# Side-chain replacements in a minibinder designed against RimM

The target was the ribosome maturation factor RimM from Desulfovibrionaceae.

Target sequence: MSDRNEAGRGMVLVGTVVKPHGIRGEVCVEHYADSPELFQRGQIVFLGQPRKKNTRLSIRTVRQHKGRLLLTLQGVDDRNAAELLRGAELYVPESQLPELDDGDFYLRDLLGLTVQQADGTELGVLERFFEAPGQITWVVIHPSGREILLPAVDAFVDDIDLESGIITVQPPEGLVELYLAPRSAQKDE

Starting binder sequence: MKVKIKLLINGKPYELEVDLDEDDDEIDLSEFLKGLKNYTIFIDLRDVETGKILYPLYFEIRN

Modelled complex:
């Protein structure tokens, strides 16, 4: 049995600097991680910008603001310095991610994969998910543009093949039709 | 706030819209469950104005 796949040594994109915030060097970051705990004091991030080598920086402070993160970075102390980071991408080494349990980081690896039924019928691409206590729901975007919400319960998920990029599912009876069938004709405006 | 509700109960779909306010945030589904001893229910709850997914829920009841 192979000890492990060496592909795990890569860098993971976890956010993008949108803009400076305030005058003290904060940057507003749109984050892509499932958990904001990756952005905490002392975390080392790698900042990627066009035509520059990635820069290793330490997060000094973090707070949430209107669905984004406000970070200060060591060495970025005023708005002029923060402005130079607009559009920069933030990476962490995959090795710095918390130890996987069966749900959390595996879900992140599933984003963008094709979801199909056991008979090969494509349902769409897994765009995002919702977490609730004890329950995860996948949001799958069908080629028609419609959103299909699928409970990620073991009985409904047959196989996840990261190498092929395909997830095979058996949704509960009626669920696909709930999203793809024409709307009820009895609905009044 | 107007909310669109999609239900799937034992494979049967239903759709309805309700207007939730500060004083009445409960949604009575008893008419859809009448006579059922064992059922599965899936709920997709969305804000009508924005289309934002509010509260997806799936569970199974056995009596």
């Amino acid at each position: 049995m192979s000890d492990r796949n060496e592909a795990g040594r890569g860098m993971v994109l976890v956010g993008t600097v949108v803009k400076p915030h305030g005058i003290r060097g904060e940057v507003c970051v749109e984050h892509y991680a499932d958990s904001p705990e990756l952005f905490q004091r002392g975390q080392i991030v790698f900042l990627g910008q066009p035509r520059k080598k990635n820069t290793r920086l330490s997060i000094r402070t973090v707070r949430q603001h209107k669905g984004r993160l406000l970070l200060t970075l060591q060495g970025v102390d005023d708005r002029n310095a923060a402005e130079l980071l607009r559009g920069a991408e933030l990476y962490v080494p995959e090795s710095q991610l918390p130890e996987l349990d069966d749900g959390d980081f595996y879900l992140r690896d599933l984003l963008g994969l094709t979801v199909q039924q056991a008979d090969g019928t494509e349902l769409g691409v897994l765009e995002r998910f919702f977490e609730a206590p004890g329950q995860i729901t996948w949001v799958v975007i069908h080629p028609s543009g419609r959103e299909i919400l699928l409970p990620a319960v073991d009985a409904f998920v047959d196989d996840i093949d990261l190498e092929s990029g395909i997830i095979t599912v058996q949704p509960p009876e009626g669920l696909v039709e709930l999203y793809l069938a024409p709307r009820s004709a009895q609905k009044d405006e | 706030m107007k909310v669109k509700i999609k239900l799937l109960i034992n494979g049967k779909p239903y759709e309805l819209e309700v207007d939730l306010d500060e004083d009445d945030d409960e949604i009575d589904l008893s008419e859809f469950l009448k006579g059922l001893k064992n059922y599965t229910i899936f709920i997709d709850l969305r804000d009508v104005e924005t289309g934002k997914i509010l509260y997806p829920l799936y569970f199974e009841i056995r009596n």

All structures and changes in binding described here were predicted by computation, and none was checked by measurement.

(1) The first candidate carried Arg46Phe, in the third strand of the binder, where the arginine formed a salt bridge with target Glu147. Predicted affinity fell sharply relative to the starting design, which remained the current lead. No reliable binding pose was obtained. An aromatic ring cannot pair with a carboxylate, so the loss of the salt bridge was the likely cause.

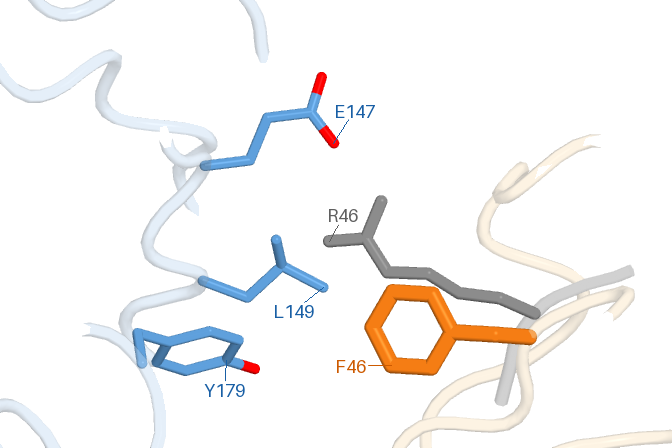
Arg46Phe near target Glu147, Leu149 and Tyr179, with the old side chain in gray, the new one in orange and target residues in blue. In every panel, a dashed line is a polar contact in that particular model; the discussion ignores those that don't recur across predictions.

(2) Leu8Glu altered a residue in the first strand that lay against target Gly174 and Leu175. The predicted effect was strongly negative, and the replacement was dropped. The candidate could not be placed on the target with confidence. Glutamate is costly to remove from water, and this largely nonpolar spot probably offered its charge little compensation.

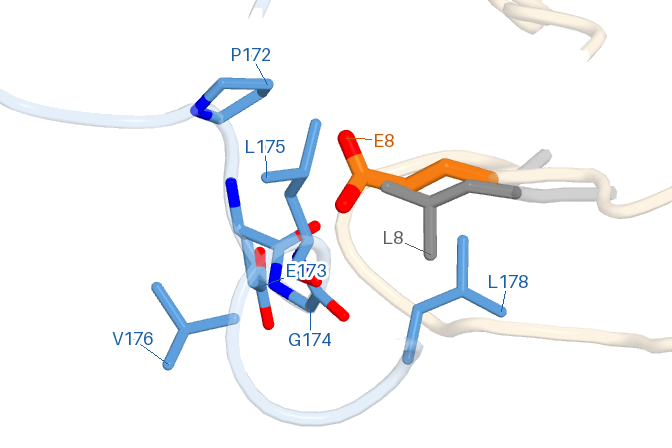
Leu8Glu beside target Gly174, Leu175 and Leu178.

(3) Glu15Leu and Asp44Asn were introduced together. Glu15, in the second strand, only grazed target Leu178 and Arg183, whereas Asp44, in the third, rested against target Leu149 and Tyr179 and hydrogen-bonded to the tyrosine. This candidate was far inferior by the score and was set aside. Its pose was uncertain. Neutral asparagine may have been a weaker partner for the tyrosine than aspartate, but the effects of the two replacements could not be separated.

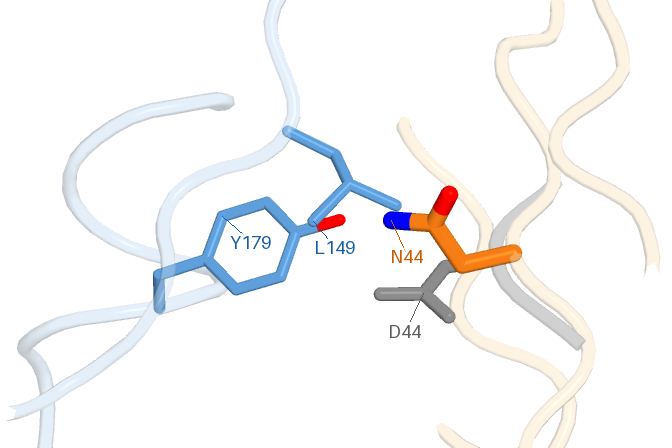
Asp44Asn with target Leu149 and Tyr179.

(4) Leu57His replaced a residue in the fourth strand that made only marginal contact with target Gln135. Predicted binding was improved, and the candidate became the current lead. The pose shifted, and the histidine packed against Gln135. A flat, polar imidazole ring plausibly made a broader and more compatible surface for the glutamine than the branched hydrocarbon of leucine did.

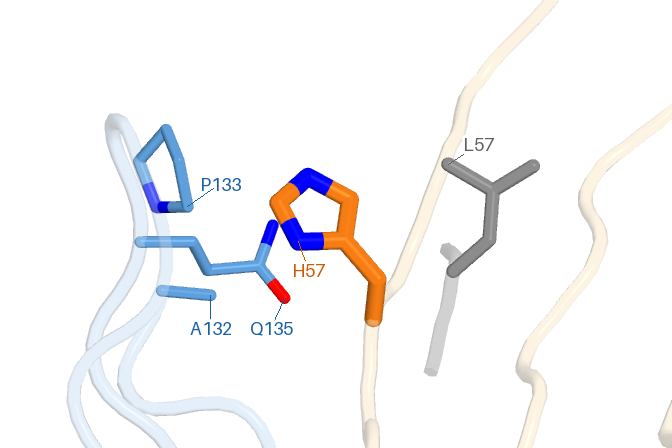
Leu57His next to target Ala132, Pro133 and Gln135.

(5) Tyr58Trp was combined with Arg62His, both in the fourth strand. Tyr58 made a backbone hydrogen bond to target Gln135 and lay on target Pro151 and Phe156, while Arg62 had no persistent contact with the target. Predicted affinity rose, and both replacements were carried into the current lead. In an adjusted pose, Trp58 kept the tyrosine's contacts and also reached target Pro172; His62 stayed clear of the interface. The larger indole probably covered more of this nonpolar patch, although neither replacement was tested alone.

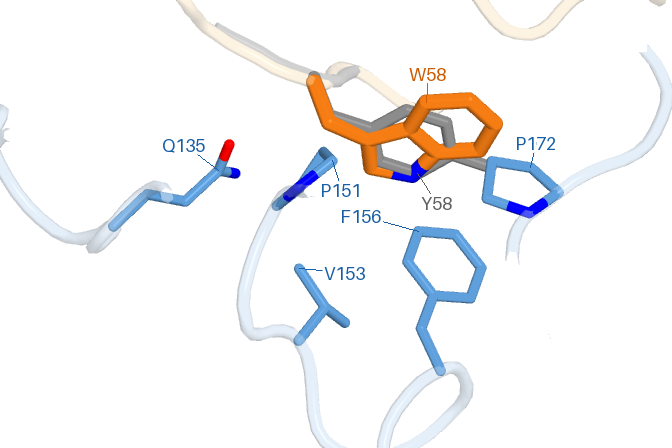
Tyr58Trp among target Gln135, Pro151, Phe156 and Pro172.

(6) Ile53Ala shortened a loop side chain that sat against target Phe130 and Leu149. The predicted effect was negative, so isoleucine was retained. Alanine still met Phe130 but no longer reached Leu149. As the pose moved, binder Pro56 picked up contact with Leu149, and binder Phe42 lost its contact with target Leu178. A methyl group was apparently too small to span the two hydrophobic residues, and the rearrangement did not make up the difference.

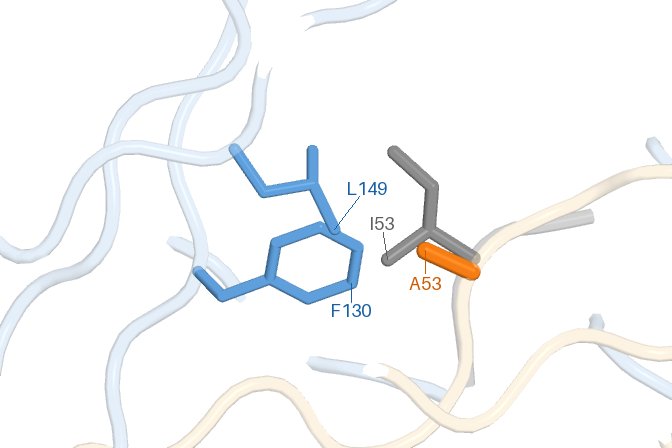
Ile53Ala with target Phe130 and Leu149.

(7) Arg46Glu reversed the charge of the binder residue that paired with target Glu147. Predicted binding was greatly reduced, and the current lead was kept. No dependable pose emerged. The replacement would have put two carboxylates close together where there had been a salt bridge. Together with the phenylalanine of candidate 1, it suggested that a positive charge was important at this position.

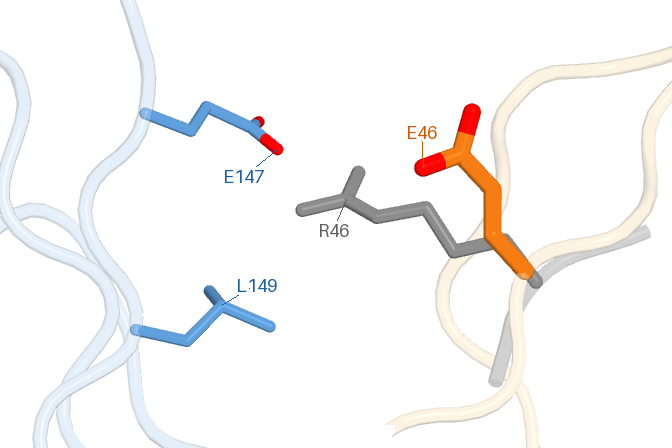
Arg46Glu near target Glu147 and Leu149.

(8) This candidate paired Asp44Val with Pro56Met. Asp44 contacted target Leu149 and hydrogen-bonded to target Tyr179, and Pro56, in the fourth strand, lay against target Phe130 and Thr137. A large fall in predicted affinity followed, and neither replacement was kept. The binding mode was left unresolved. The valine side chain could not accept the tyrosine's hydrogen bond, and methionine may have been too long for the space that proline occupied; either or both could have been responsible.

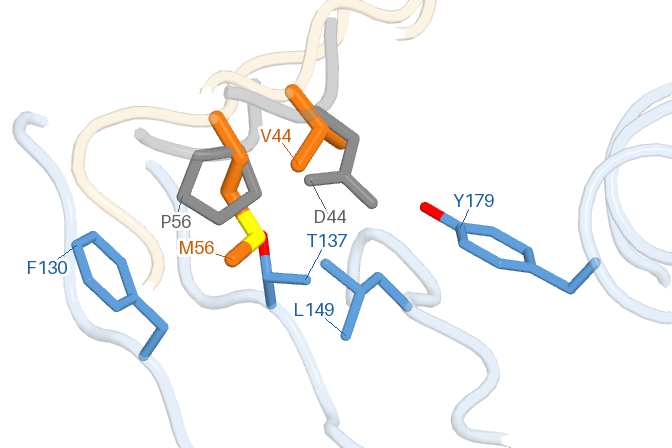
Asp44Val and Pro56Met with target Phe130, Thr137, Leu149 and Tyr179.

(9) Met1Phe changed the N-terminal residue of the binder, which had no lasting contact with the target. Predicted binding was essentially unchanged, and the replacement was not adopted. Phenylalanine likewise formed no stable contact, so its aromatic surface presumably had nothing to contribute from this position.

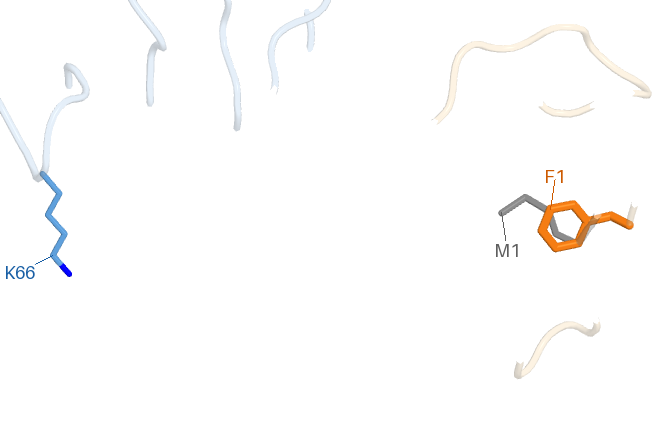
Met1Phe in relation to target Lys66.

(10) Asp19Glu was introduced with His57Asn. Asp19, in the second strand, did not engage the target consistently, whereas His57 rested on target Gln135. The candidate was inferior by the score, and the current lead stood. The pose changed, with Glu19 still making no regular contact and Asn57 forming a hydrogen bond to Gln135. That bond may have been worth less than the packing of the histidine ring, since an exposed hydrogen bond competes with water. An indirect effect of Glu19 could not be excluded.

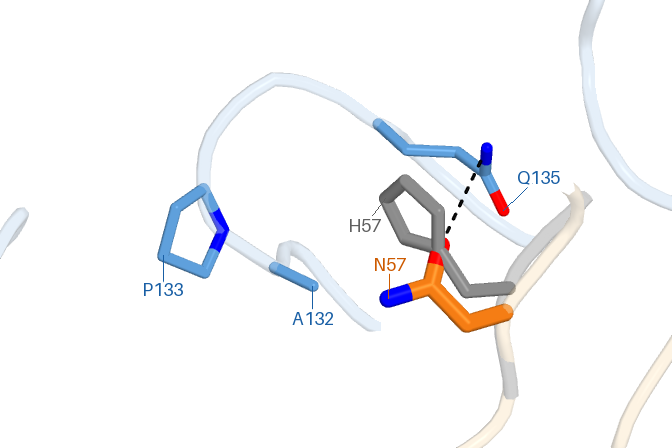
His57Asn beside target Ala132, Pro133 and Gln135.

(11) Glu15Ile and Leu20Tyr both lay in the second strand. In the current lead, Glu15 just brushed target Gln186, and Leu20 made no sustained target contact. The predicted effect was strongly negative, and the pair was discarded. No convincing pose was found, which the sparse original contacts did not explain. A disturbance of the binder's own fold was possible. Candidate 3 had also placed a hydrophobic residue at position 15, but in both cases a second replacement obscured its role.

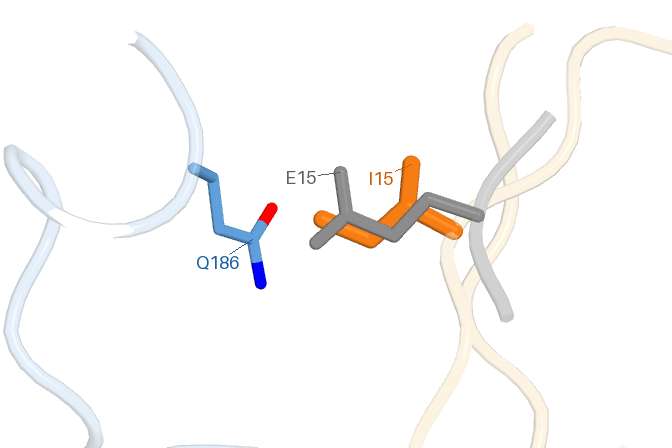
Glu15Ile near target Gln186.

(12) His57Leu restored the starting residue at the position that packed against target Gln135, now with Trp58 and His62 present. Predicted affinity fell steeply, so histidine stayed in the current lead. The binder shifted, and leucine again made only slight contact with Gln135. This single replacement supported the inference from candidate 4 that the ring suited the glutamine better, although that one contact did not readily account for the size of the loss.

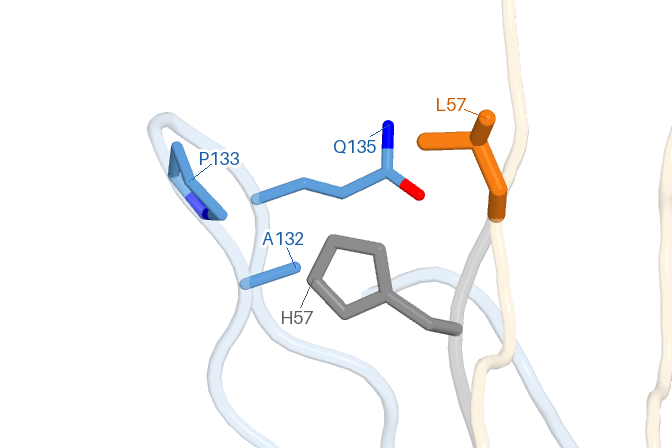
His57Leu with target Ala132, Pro133 and Gln135.

(13) Leu8Arg was combined with Gly11Asn. Leu8 lay on target Gly174 and Leu175, and Gly11, in the following loop, lightly touched target Glu173 and Gly174. The candidate was far inferior by the score and was not taken forward. It yielded no trustworthy pose. As with glutamate in candidate 2, a charged side chain probably suited the nonpolar contact at position 8 poorly. Losing glycine may also have strained or crowded the loop, so the result could not be assigned to arginine alone.

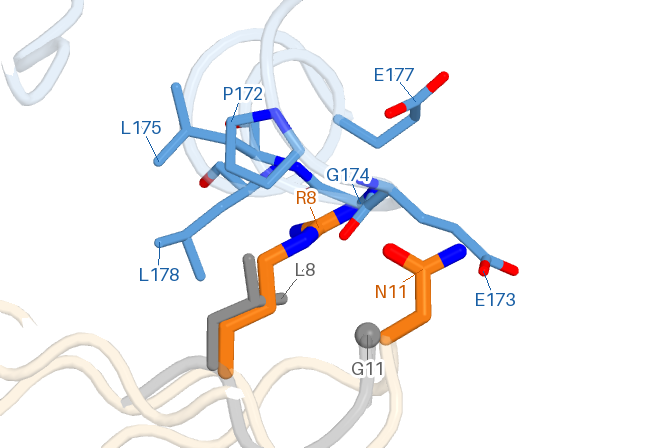
Leu8Arg and Gly11Asn near target Glu173, Gly174, Leu175 and Leu178.

(14) Asp23Asn accompanied Asp44Glu. Asp23, in a loop, was in glancing contact with target His21, while Asp44 lay against target Leu149 and Tyr179 and hydrogen-bonded to the latter. Predicted binding was reduced, and both aspartates were retained. Asn23 had no consistent target contact. Glu44 preserved the packing and the hydrogen bond, but the pose moved and binder Pro56 gained contact with Leu149. The extra methylene may have displaced the binder, though the contacts gave no clear explanation and Asn23 could have contributed.

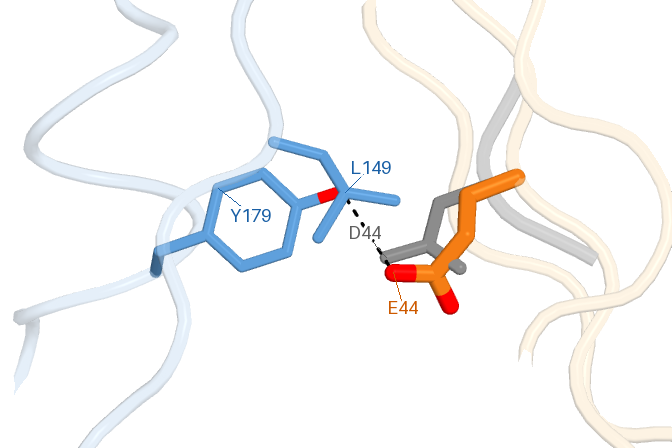
Asp44Glu with target Leu149 and Tyr179.

(15) Pro56Ala replaced the fourth-strand proline that lay against target Phe130 and Thr137. The candidate was superior by the score and became the current lead. Alanine kept both contacts in a shifted pose. Elsewhere, binder Arg46 came close to the like-charged target Arg128, and binder Phe42 lost contact with target Leu178, neither of which explained the gain. Alanine restores a backbone NH and relaxes the constraint imposed by proline, which may have let the strand settle more comfortably while the side chain remained small.

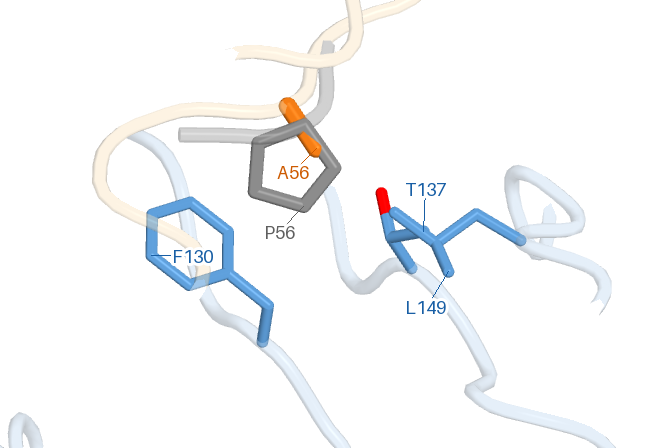
Pro56Ala among target Phe130, Thr137 and Leu149.

(16) Tyr55Lys changed a fourth-strand residue that only skimmed target Phe130. The predicted effect was neutral, and tyrosine remained in the current lead. Lysine touched Phe130 just as lightly. The similar outcomes for an aromatic and a charged side chain suggested that this position contributed little to the interface.

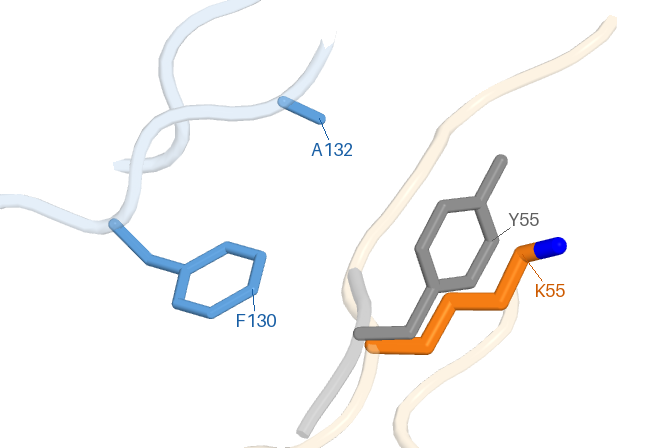
Tyr55Lys near target Phe130 and Ala132.

The best design overall was candidate 15, which carried Pro56Ala, Leu57His, Tyr58Trp and Arg62His. It was far superior to the starting design by the score, and its interface was predicted with confidence.

Final binder sequence: MKVKIKLLINGKPYELEVDLDEDDDEIDLSEFLKGLKNYTIFIDLRDVETGKILYAHWFEIHN

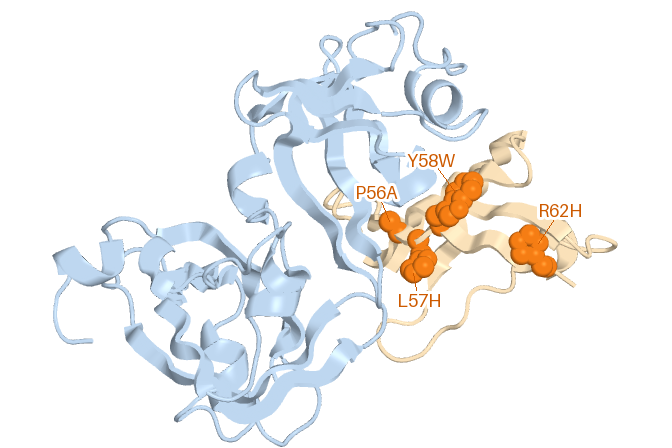
The whole final complex, with the target in pale blue, the binder in pale orange and the side chains that differ from the start as orange spheres.

Taken together, the predictions favored a binder that covered the target's nonpolar surface with well-fitted side chains. Binder Leu8 lay on target Gly174 and Leu175, and binder Ile53 spanned target Phe130 and Leu149. Binder Phe42, which was never varied, contacted target Leu149, Pro151, Leu175 and Tyr179. Also untested were binder Lys6, which lay on target Leu178 and Tyr179, and binder Glu22, which formed a salt bridge with target Lys19.

Among the polar contacts, the predictions favored a positive side chain at binder position 46, opposite target Glu147. Aspartate appeared best at position 44, hydrogen-bonded to target Tyr179, although every alternative came with a second replacement. Along the fourth strand, the favored pattern was a small alanine at 56 against target Phe130 and Thr137, and a histidine at 57 that packed on target Gln135 and finally also hydrogen-bonded to the backbone of target Pro133. A large aromatic residue at 58 appeared to suit target Pro151, Phe156 and Pro172 while its backbone bonded to Gln135.

The predictions argued against removing or reversing the charge at binder position 46, placing a charge at 8, shortening Ile53 and returning to leucine at 57. Less certainly, they disfavored a long side chain at 56 and a hydrophobic one at 15, while the replacements tried at 1 and 55 made no appreciable predicted difference.